# Designing a minibinder for a serine aminopeptidase S33 domain-containing protein from Eurotiales

The site targeted here asks a binder to do two different jobs at once. Its centre is a strand, Thr210, Met211 and Val212, with an exposed backbone and greasy side chains. Around that strand sit positive charges: Arg102, Arg105, Lys214 and Lys234. A binder needs oily groups for the middle, acids for the rim, and a backbone that can pair with the strand.

Target, a serine aminopeptidase S33 domain-containing protein: MLAFSGIENTPVDNTDTERTTVTNNMGGFTEEEGSLVLPDGTSLYTKSWKPGGTPRAVLAFYHGFSDHCNSFFEFFPNLASSGFEVRSLDQRGWGRSVINNRKLRGNFGSSTTVMADLHFFLQSLIPFTKEGSIPLFLMGHSMGGMNVLYYVLNPESPYHHQQESTPTTKVKVSGILSVAPLVAVHPSTQPLKIVEYAGRIAKRIVPKMTMVQKIEPKWVSKNPAVVEDINNDKGVLYHNTGTLEGLAGMLDRGAWLNDCYRKAIRKDYVYRGDVPPLWVGHGTEDRITWFDATKKLVEGLEWHEDTTFKEYEGAYHKLMNEPDGVGEAMTKDVTEWIEARLAKDDA

Starting design, an 89-residue minibinder: MRVDVDDFLDAIGVDEDDLLNAEDSLDKALILYDALDDAFGGKVQFALYYEDDIYTHVVGDYVYVITIDDDELTVDEYDADKFDFSDVF

Folding the sequences together gives this model.
């Protein structure tokens, strides 16, 4: 239920609403923009999609490489209309978080920074969980899909090192949803060996050197609206760039996950304590992130009792926005999966 | 090998003023990337740049190093399989 005391349905112009939440009542949800200041002073753009009434769960969402949280069309509105409070941001180096400091485009940090930023974002969401009465789910797409898996599976993750946390800073995630995760880059888009060699040397000397590498919009989705959106904000919201430090960390986290199917027999390779339920979905014709690698990862996690893997035959990379009923089917699968875990709240 | 700048820019369809007047190094890298990619049929693999206005593009079997110094462009072409990337850094 929306808080009517803070809602303005007839905003005048920008000059009169410097602190006012913008509300959209067309779909039974409201939207709110904001900011999150990281411990190092970096300010990130945030956005939420709130259901009417008390949320059934908070769903944190992490976007991918060369992406932003406003690119998912009807997906978040549909989740909010199902009673989930969706909370997302534009990560360090991306989207509206760098729109006023263009030199920072693609400077998203090392693996340590990325995991710390994710952990801090989740800590900022603890108040919305109402002291645990509203469970928190974490979802990511592409690079974000890889990051959320890494966050709960890697023993060195801050998620597993919260011994000094207080009740108001301790993160507890009730489930992970990973969409088209970057476990491995599709073979047709893998970089040449000379690129990897040069990048590893340069990372040690010039970690902030920047690489541009195009993600072909037509392979992101069969949905022409997705392709048009990318092309309309080329270089701004979809800048296809990363520092060598950031890119190396991204590939290293993916490679770590990619090795799980061989190394998960070793009990110390993957964290096996309190790992939340996992949902993983991937399109079989994804030319950006490799379906086969994701399938092998999930097979390597058979020791985990609550792992769900959904294959979307013929689908491309941006699964939630795929046409011909695929995006709708994926949204339904996600909604039902979360609902099933809400029904287990007393177990 | 040094390449004639006017011939290079004409071949890839880049207006020199558009390039020089771009807001920052990333925008310049993107202009060159897009133009090279079009000219070579989608074969640009990646570009590298830093704050020094040196733009390295790996394109098919070639590497193009484009340098902007005091609004003056130079273009050097190398064979990709013989290019020593440690010299870029």
């Amino acid at each position: 239920m929306l808080a009517f005391s803070g809602i303005e349905n007839t905003p005048v112009d920008n000059t009169d609403t410097e602190r006012t939440t913008v509300t959209n009542n067309m779909g039974g949800f409201t939207e709110e923009e904001g900011s999150l200041v990281l411990p190092d002073g970096t300010s990130l753009y945030t956005k939420s999609w709130k259901p009417g009434g008390t949320p059934r769960a908070v769903l944190a969402f992490y976007h991918g490489f060369s992406d932003h949280c406003n690119s998912f069309f009807e997906f978040f509105p549909n989740l909010a209309s199902s009673g989930f409070e969706v909370r997302s941001l534009d990560q360090r180096g991306w989207g509206r978080s760098v729109i006023n400091n263009r030199k920072l485009r693609g400077n998203f940090g090392s693996s340590t920074t990325v995991m710390a930023d994710l952990h801090f974002f989740l800590q900022s969401l603890i108040p919305f969980t109402k002291e645990g009465s509203i469970p928190l789910f974490l979802m990511g797409h592409s690079m974000g899909g890889m990051n959320v898996l890494y966050y709960v599976l890697n023993p060195e993750s801050p998620y597993h090192h919260q011994q000094e946390s207080t009740p108001t800073t301790k993160v507890k995630v009730s489930g992970i949803l990973s969409v088209a995760p970057l476990v491995a880059v599709h073979p047709s888009t893998q970089p040449l060996k000379i690129v990897e060699y040069a990048g590893r040397i340069a990372k040690r000397i010039v970690p902030k050197m920047t690489m541009v590498q195009k993600i072909e919009p037509k392979w992101v989705s069969k949905n022409p609206a997705v392709v048009e959106d990318i092309n309309n904000d080329k270089g701004v919201l979809y800048h296809n760039t990363g520092t060598l430090e950031g890119l190396a960390g991204m590939l290293d986290r993916g490679a770590w996950l990619n090795d799980c199917y061989r190394k998960a027999i070793r009990k110390d390779y993957v964290y096996r304590g309190d790992v939340p339920p996992l949902w993983v979905g991937h399109g079989t014709e994804d030319r950006i992130t490799w379906f086969d690698a994701t399938k092998k990862l999930v097979e390597g996690l058979e020791w985990h009792e609550d792992t769900t893997f959904k294959e979307y035959e013929g689908a491309y990379h941006k699964l939630m926005n795929e046409p011909d009923g695929v995006g709708e089917a994926m949204t339904k699968d996600v909604t039902e999966w979360i609902e099933a875990r809400l029904a287990k709240d007393d177990a | 090998m040094r390449v004639d700048v006017d011939d290079f820019l004409d071949a890839i369809g880049v207006d020199e003023d558009d390039l020089l007047n771009a807001e920052d190094s990333l925008d310049k890298a993107l202009i060159l990337y897009d133009a090279l990619d079009d000219a070579f049929g989608g074969k640009v693999q990646f570009a590298l740049y830093y704050e020094d206005d040196i733009y390295t593009h790996v394109v098919g079997d070639y590497v193009y190093v484009i340098t902007i110094d005091d609004d003056e462009l130079t273009v050097d072409e190398y064979d990709a399989d013989k290019f020593d990337f440690s010299d870029v850094f």

Every structure here is a computed model, and computation, not experiment, judged whether each change strengthens, weakens or preserves binding.

In the starting model, the binder's helix 3 and the loop before it supply the acids. Glu23 and Asp27 pair with target Arg102, Asp24 and Asp27 with Arg105, Asp34 with Lys234, and Asp37 with Lys214. The binder's strand 1 covers the greasy centre: Ala47 and Tyr49 bond backbone to backbone with target Val212 and Thr210, while Phe46 and Leu48 cover Met211. Phe89, at the chain's end, reaches Ala198, Ala202 and Met209.

1. What happens when a loop acid far from the target is removed, with D71G? The swap is predicted to leave binding about the same, and the starting design remains the current lead. Asp71 has no steady contact with the target, and neither does Gly71. That fits the flat result.

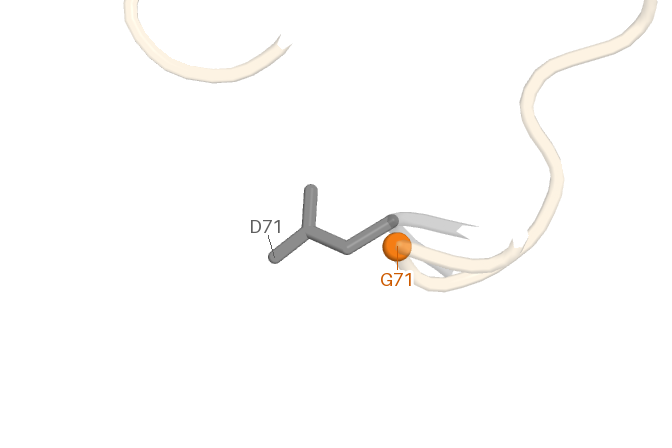
Close-up of D71G, with the old side chain in gray and the new one in orange; target residues would be blue, but none is close enough to be drawn. Dashes in these pictures mark polar contacts in a single prediction; the description keeps to bonds found in a majority of the models.

2. Can the greasy contacts be reshaped while a charge is added to the strand, with L26I + A47K + L48I? This trio is predicted to diminish binding by a large margin, so the lead stays. Leu26 rests on target Arg105 and Thr241, Leu48 covers Met209 and Met211, and Ala47 pairs through its backbone with Val212. The model of the variant is too uncertain to show what replaces them. A lysine facing a greasy, positively ringed site is a plausible culprit, but the three swaps are not separated.

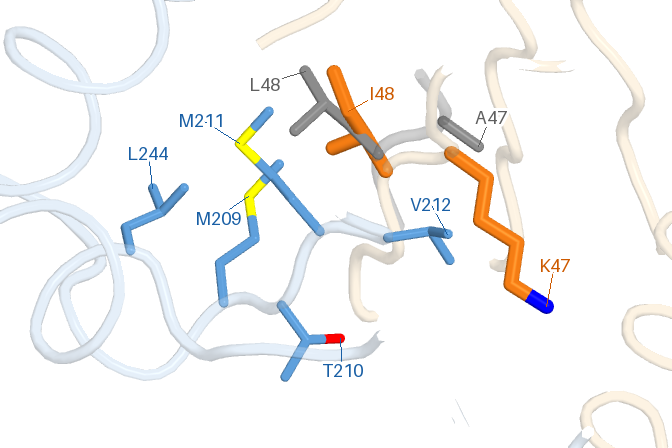
Close-up of L48I and A47K, with target residues Met209, Thr210, Met211, Val212 and Leu244.

3. Would larger aromatics and a longer acid serve better, with L26F + D34E + F46W + L48D? Binding is predicted to diminish greatly, and the lead is unchanged. Before the swaps, Phe46 covers target Val195 and Met211, Leu48 covers Met209 and Met211, and Asp34 pairs with Lys234. No reliable arrangement is predicted afterwards. Placing a charged aspartate where leucine met two methionines probably hurts, though the other three swaps may share the blame.

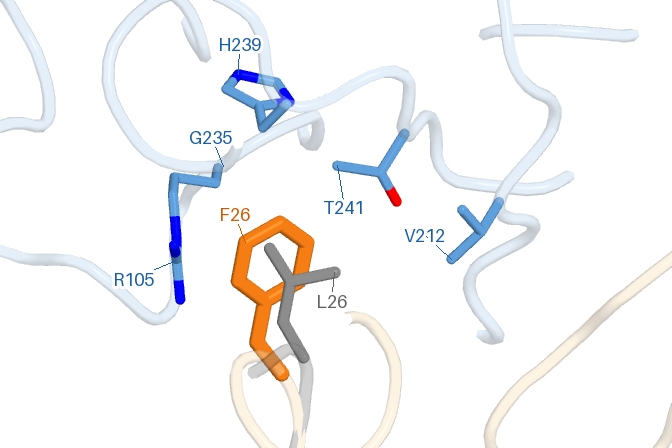
Close-up of L26F, the variant laid onto the earlier design's pose, with target residues Arg105, Val212, Gly235, His239 and Thr241.

4. What if acid and grease trade places on the helix side while the strand changes too, with E23F + L26E + A47V + Y49M? This set is predicted to weaken binding severely, and it is not carried forward. Glu23 had a salt bridge to target Arg102, and Tyr49 lay against Thr210 and Val212. The new contacts cannot be read with confidence. Phenylalanine cannot replace the lost charge pairing, which may be part of the cost.

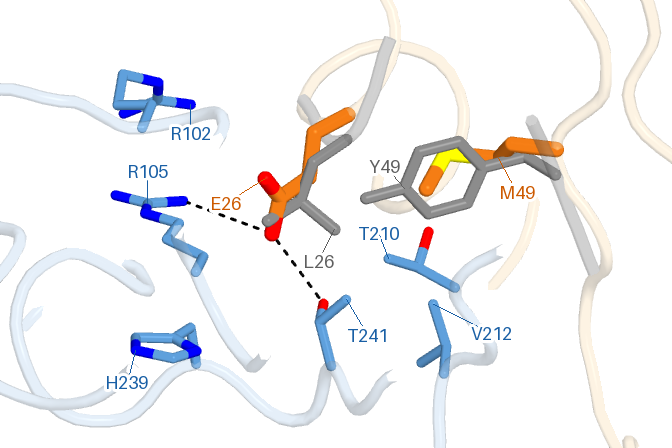
Close-up of L26E and Y49M, with target residues Arg102, Arg105, Thr210, Val212, His239 and Thr241.

5. Does a single added hydroxyl matter away from the interface, with F83Y? It is predicted to diminish binding a great deal, so the lead holds. Phe83 sits in a loop with no steady target contact, and the variant has no dependable modelled pose. The contacts do not explain the loss. Phe83 might support the binder's own fold, but that is only a guess.

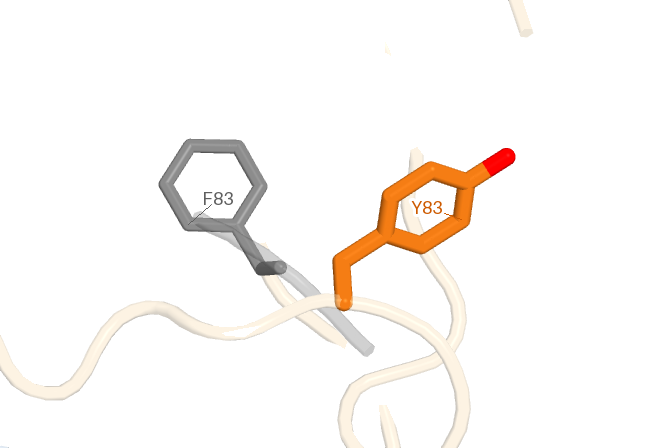
Close-up of F83Y, the variant laid onto the earlier design's pose; no target residue is close enough to be drawn.

6. Can a polar side chain stand in for the strand's aromatic, with F46N? Binding is predicted to diminish plainly, and the lead stays put. Phe46 covers target Val195 and Met211, both greasy. Asparagine is smaller and polar, so it likely suits that patch poorly. Here the swap is alone, so the predicted loss belongs to it, even though the new pose is unclear.

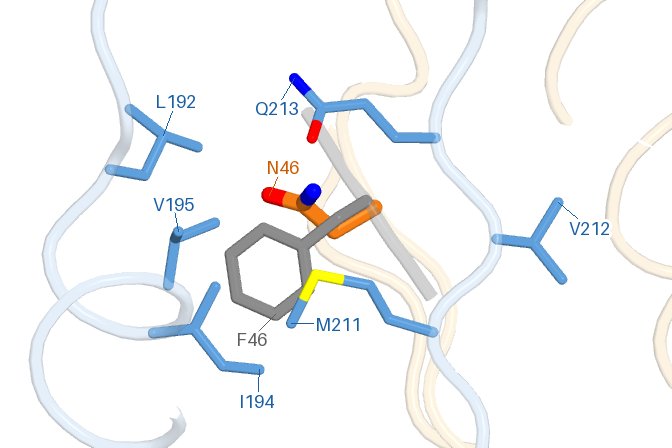
Close-up of F46N, with target residues Leu192, Ile194, Val195, Met211, Val212 and Gln213.

7. What if the helix's charge pattern is rearranged, with D27F + L30E + D37E + A47L? The result is a large predicted drop in binding, and the lead remains. Asp27 had bridged target Arg102 and Arg105, Leu30 had covered Val212, and Asp37 had paired with Lys214. What the new side chains do is not reliably modelled. D27F removes a charge facing two arginines and L30E puts one against a valine, so both look unfavourable, but neither can be singled out.

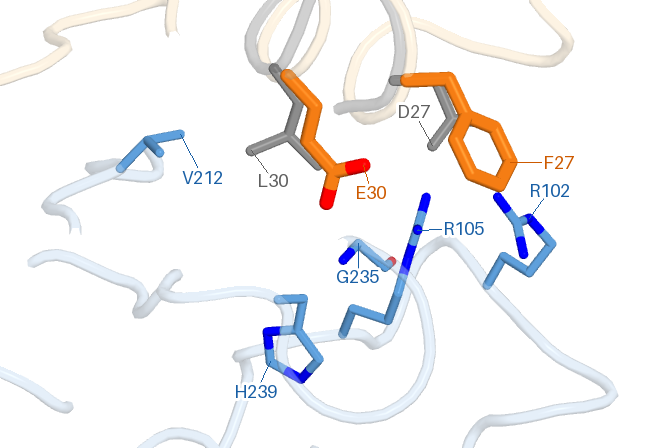
Close-up of L30E and D27F, the variant laid onto the earlier design's pose, with target residues Arg102, Arg105, Val212, Gly235 and His239.

8. Can position 26 give up its side chain altogether, alongside two distant swaps, with M1K + L26G + D69E? This combination is predicted to boost binding, and it becomes the current lead. Leu26 had rested on target Arg105 and Thr241; Gly26 only grazes Arg105. Positions 1 and 69 have no steady target contact before or after. Leucine's contact there may have been worth little, but the trial cannot say which swap helps.

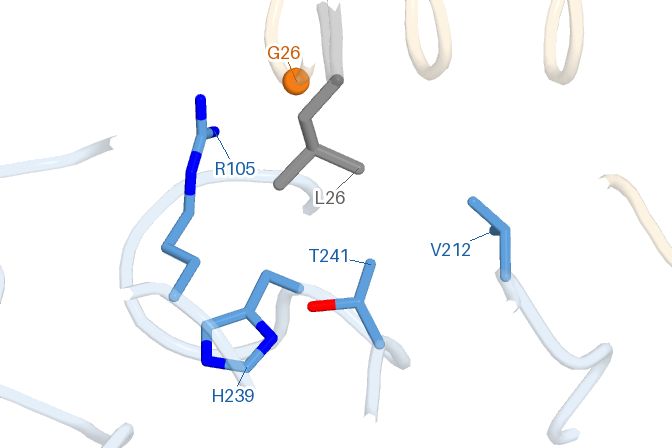
Close-up of L26G, with target residues Arg105, Val212, His239 and Thr241.

9. Does D71G behave the same way on this new background? This time it is predicted to improve binding, and it is carried forward. Position 71 still has no steady target contact. Elsewhere in the model, Leu30 now also touches target Arg105 and Phe46 touches Gln213. Those shifts accompany the gain, but the contacts do not show how a distant glycine would cause them.

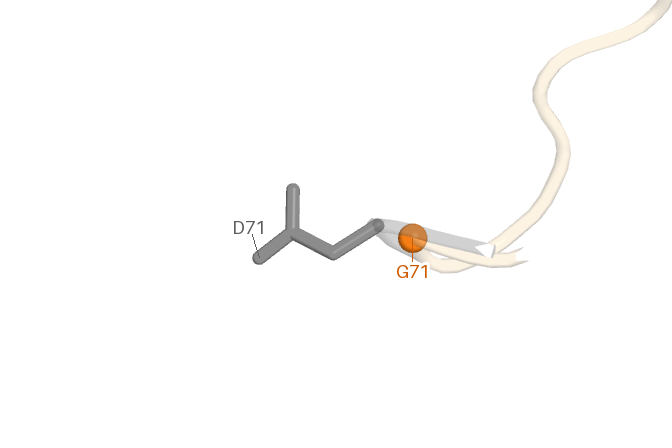
Close-up of D71G in the newer background; no target residue is close enough to be drawn.

10. Can the edges of the interface change character together, with D34T + A47F + Y50I + F89N? Binding is predicted to fall far below the lead, which is kept. In the lead, Asp34 only brushes target Lys234, while Tyr50 covers Val206, Lys208 and Met209, and Phe89 covers Ala202 and Met209. The variant's pose is not trustworthy. Polar asparagine probably fits the alanine and methionine surface badly, but four swaps share this outcome.

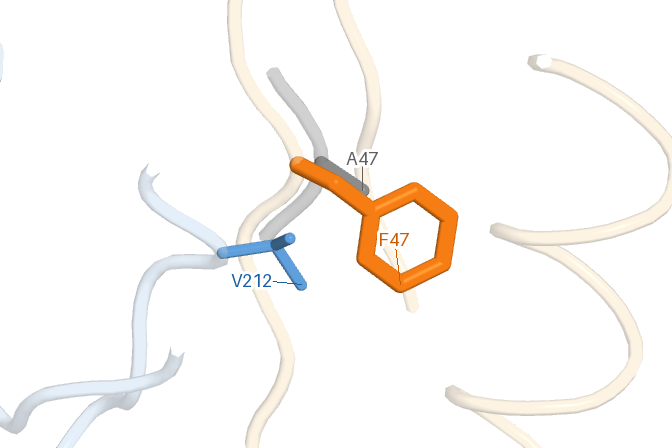
Close-up of A47F, with target residue Val212.

11. What follows from altering two helix acids and the strand's tyrosine, with D34Y + D37E + Y49S? A steep loss of binding is predicted, and the lead survives. Tyr49 covers target Thr210 and Val212 as well as pairing with Thr210 through its backbone. Serine is far smaller and would probably cover less, though the model gives no clear view, and D34Y and D37E remain possible contributors.

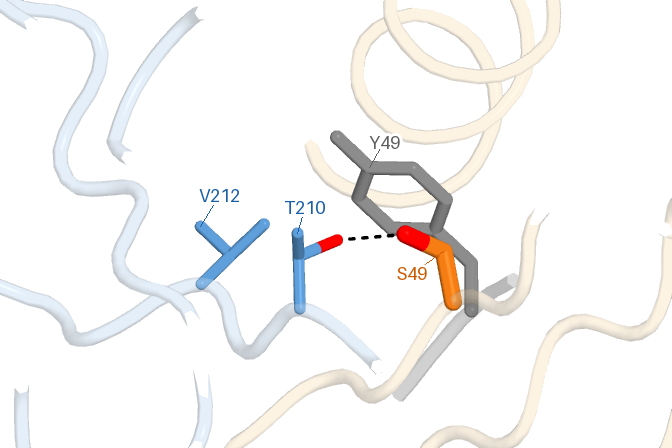
Close-up of Y49S, with target residues Thr210 and Val212.

12. How much grease can the centre lose, with F46S + L48A + V88T? This trio is predicted to cut binding sharply, so nothing changes in the lead. Phe46 had covered target Val195, Met211 and Gln213, Leu48 had covered Met211, and Val88 had covered Met209. All three replacements are smaller or more polar, which likely suits this greasy surface less well. Their separate shares are unknown.

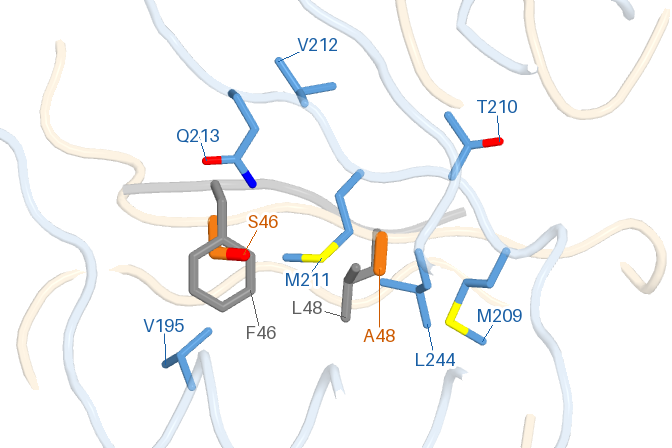
Close-up of L48A and F46S, with target residues Val195, Met209, Thr210, Met211, Val212, Gln213 and Leu244.

13. Are the tyrosine hydroxyl at 33 and the bulk at 50 needed, with D7E + Y33F + Y50S + K82E? Together these swaps are predicted to boost binding, and they make a new current lead. Phe33 keeps Tyr33's contacts with target Val212 and Lys214 but loses the side chain's hydrogen bond to Lys214's backbone. Gly42 now makes a backbone hydrogen bond to Lys214, which may compensate. Ser50 only skims Met209, and positions 7 and 82 have no steady target contact. No single swap earns the credit.

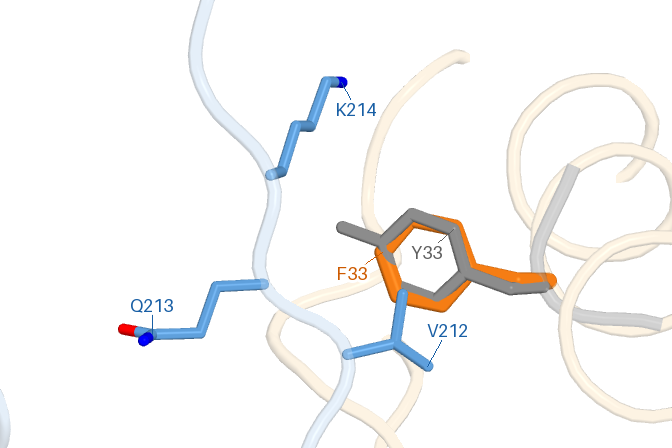
Close-up of Y33F, with target residues Val212, Gln213 and Lys214.

14. Does the acid at 37 need its charge, with D37Q? Losing it is predicted to diminish binding severely, and the lead stands. Asp37 had a salt bridge with target Lys214; Gln37 is neutral and scarcely meets it. Contacts from Leu30 to Val212, Val88 to Met209 and Phe89 to Ala198 vanish too. With only one swap made, the loss points to the missing charge.

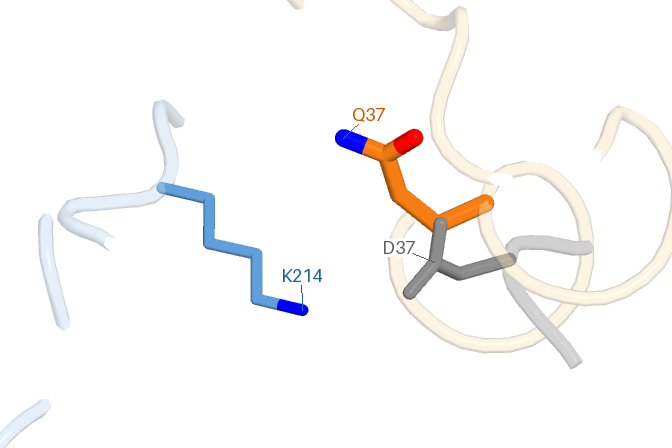
Close-up of D37Q, with target residue Lys214.

The best design overall is the lead from trial 13, predicted to bind far more strongly than the starting design: KRVDVDEFLDAIGVDEDDLLNAEDSGDKALILFDALDDAFGGKVQFALYSEDDIYTHVVGDYVYVITIEDGELTVDEYDADEFDFSDVF

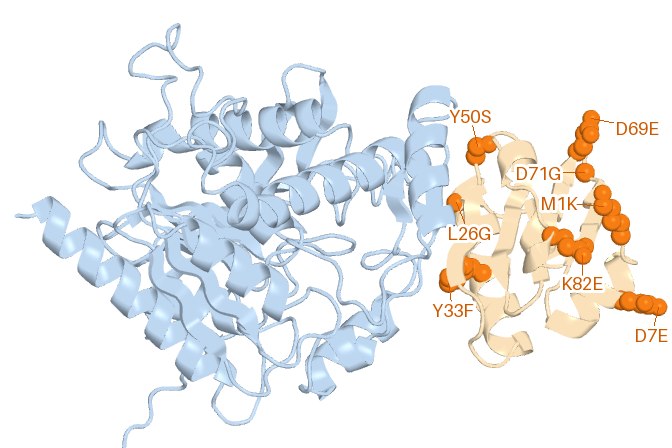
The whole final complex, with the target in pale blue, the binder in pale orange, and the side chains that differ from the start as orange spheres.

For this target, the predictions favor a greasy strand flanked by acids. The clearest evidence is at two binder positions tested alone: an acid at 37 to meet target Lys214, where neutral glutamine fails, and an aromatic at 46 for Val195 and Met211, where asparagine does. Glutamate at 37 appeared only in losing groups, so its merit is open.

Elsewhere the case is softer, because the swaps came in groups. The predictions favor keeping Glu23, Asp24 and Asp27 near Arg102 and Arg105, Leu30 on Val212, and Ala47, Leu48 and Tyr49 along the target strand. They also favor Val88 and Phe89 beside Met209. Position 26 can be glycine, 33 can be phenylalanine and 50 can be serine, at least in the company tested. What to avoid is polar or charged groups against the greasy centre, and lost acids at the basic rim. Positions without target contact deserve care too: F83Y is predicted to be costly, and D71G shifts from neutral to helpful with its background.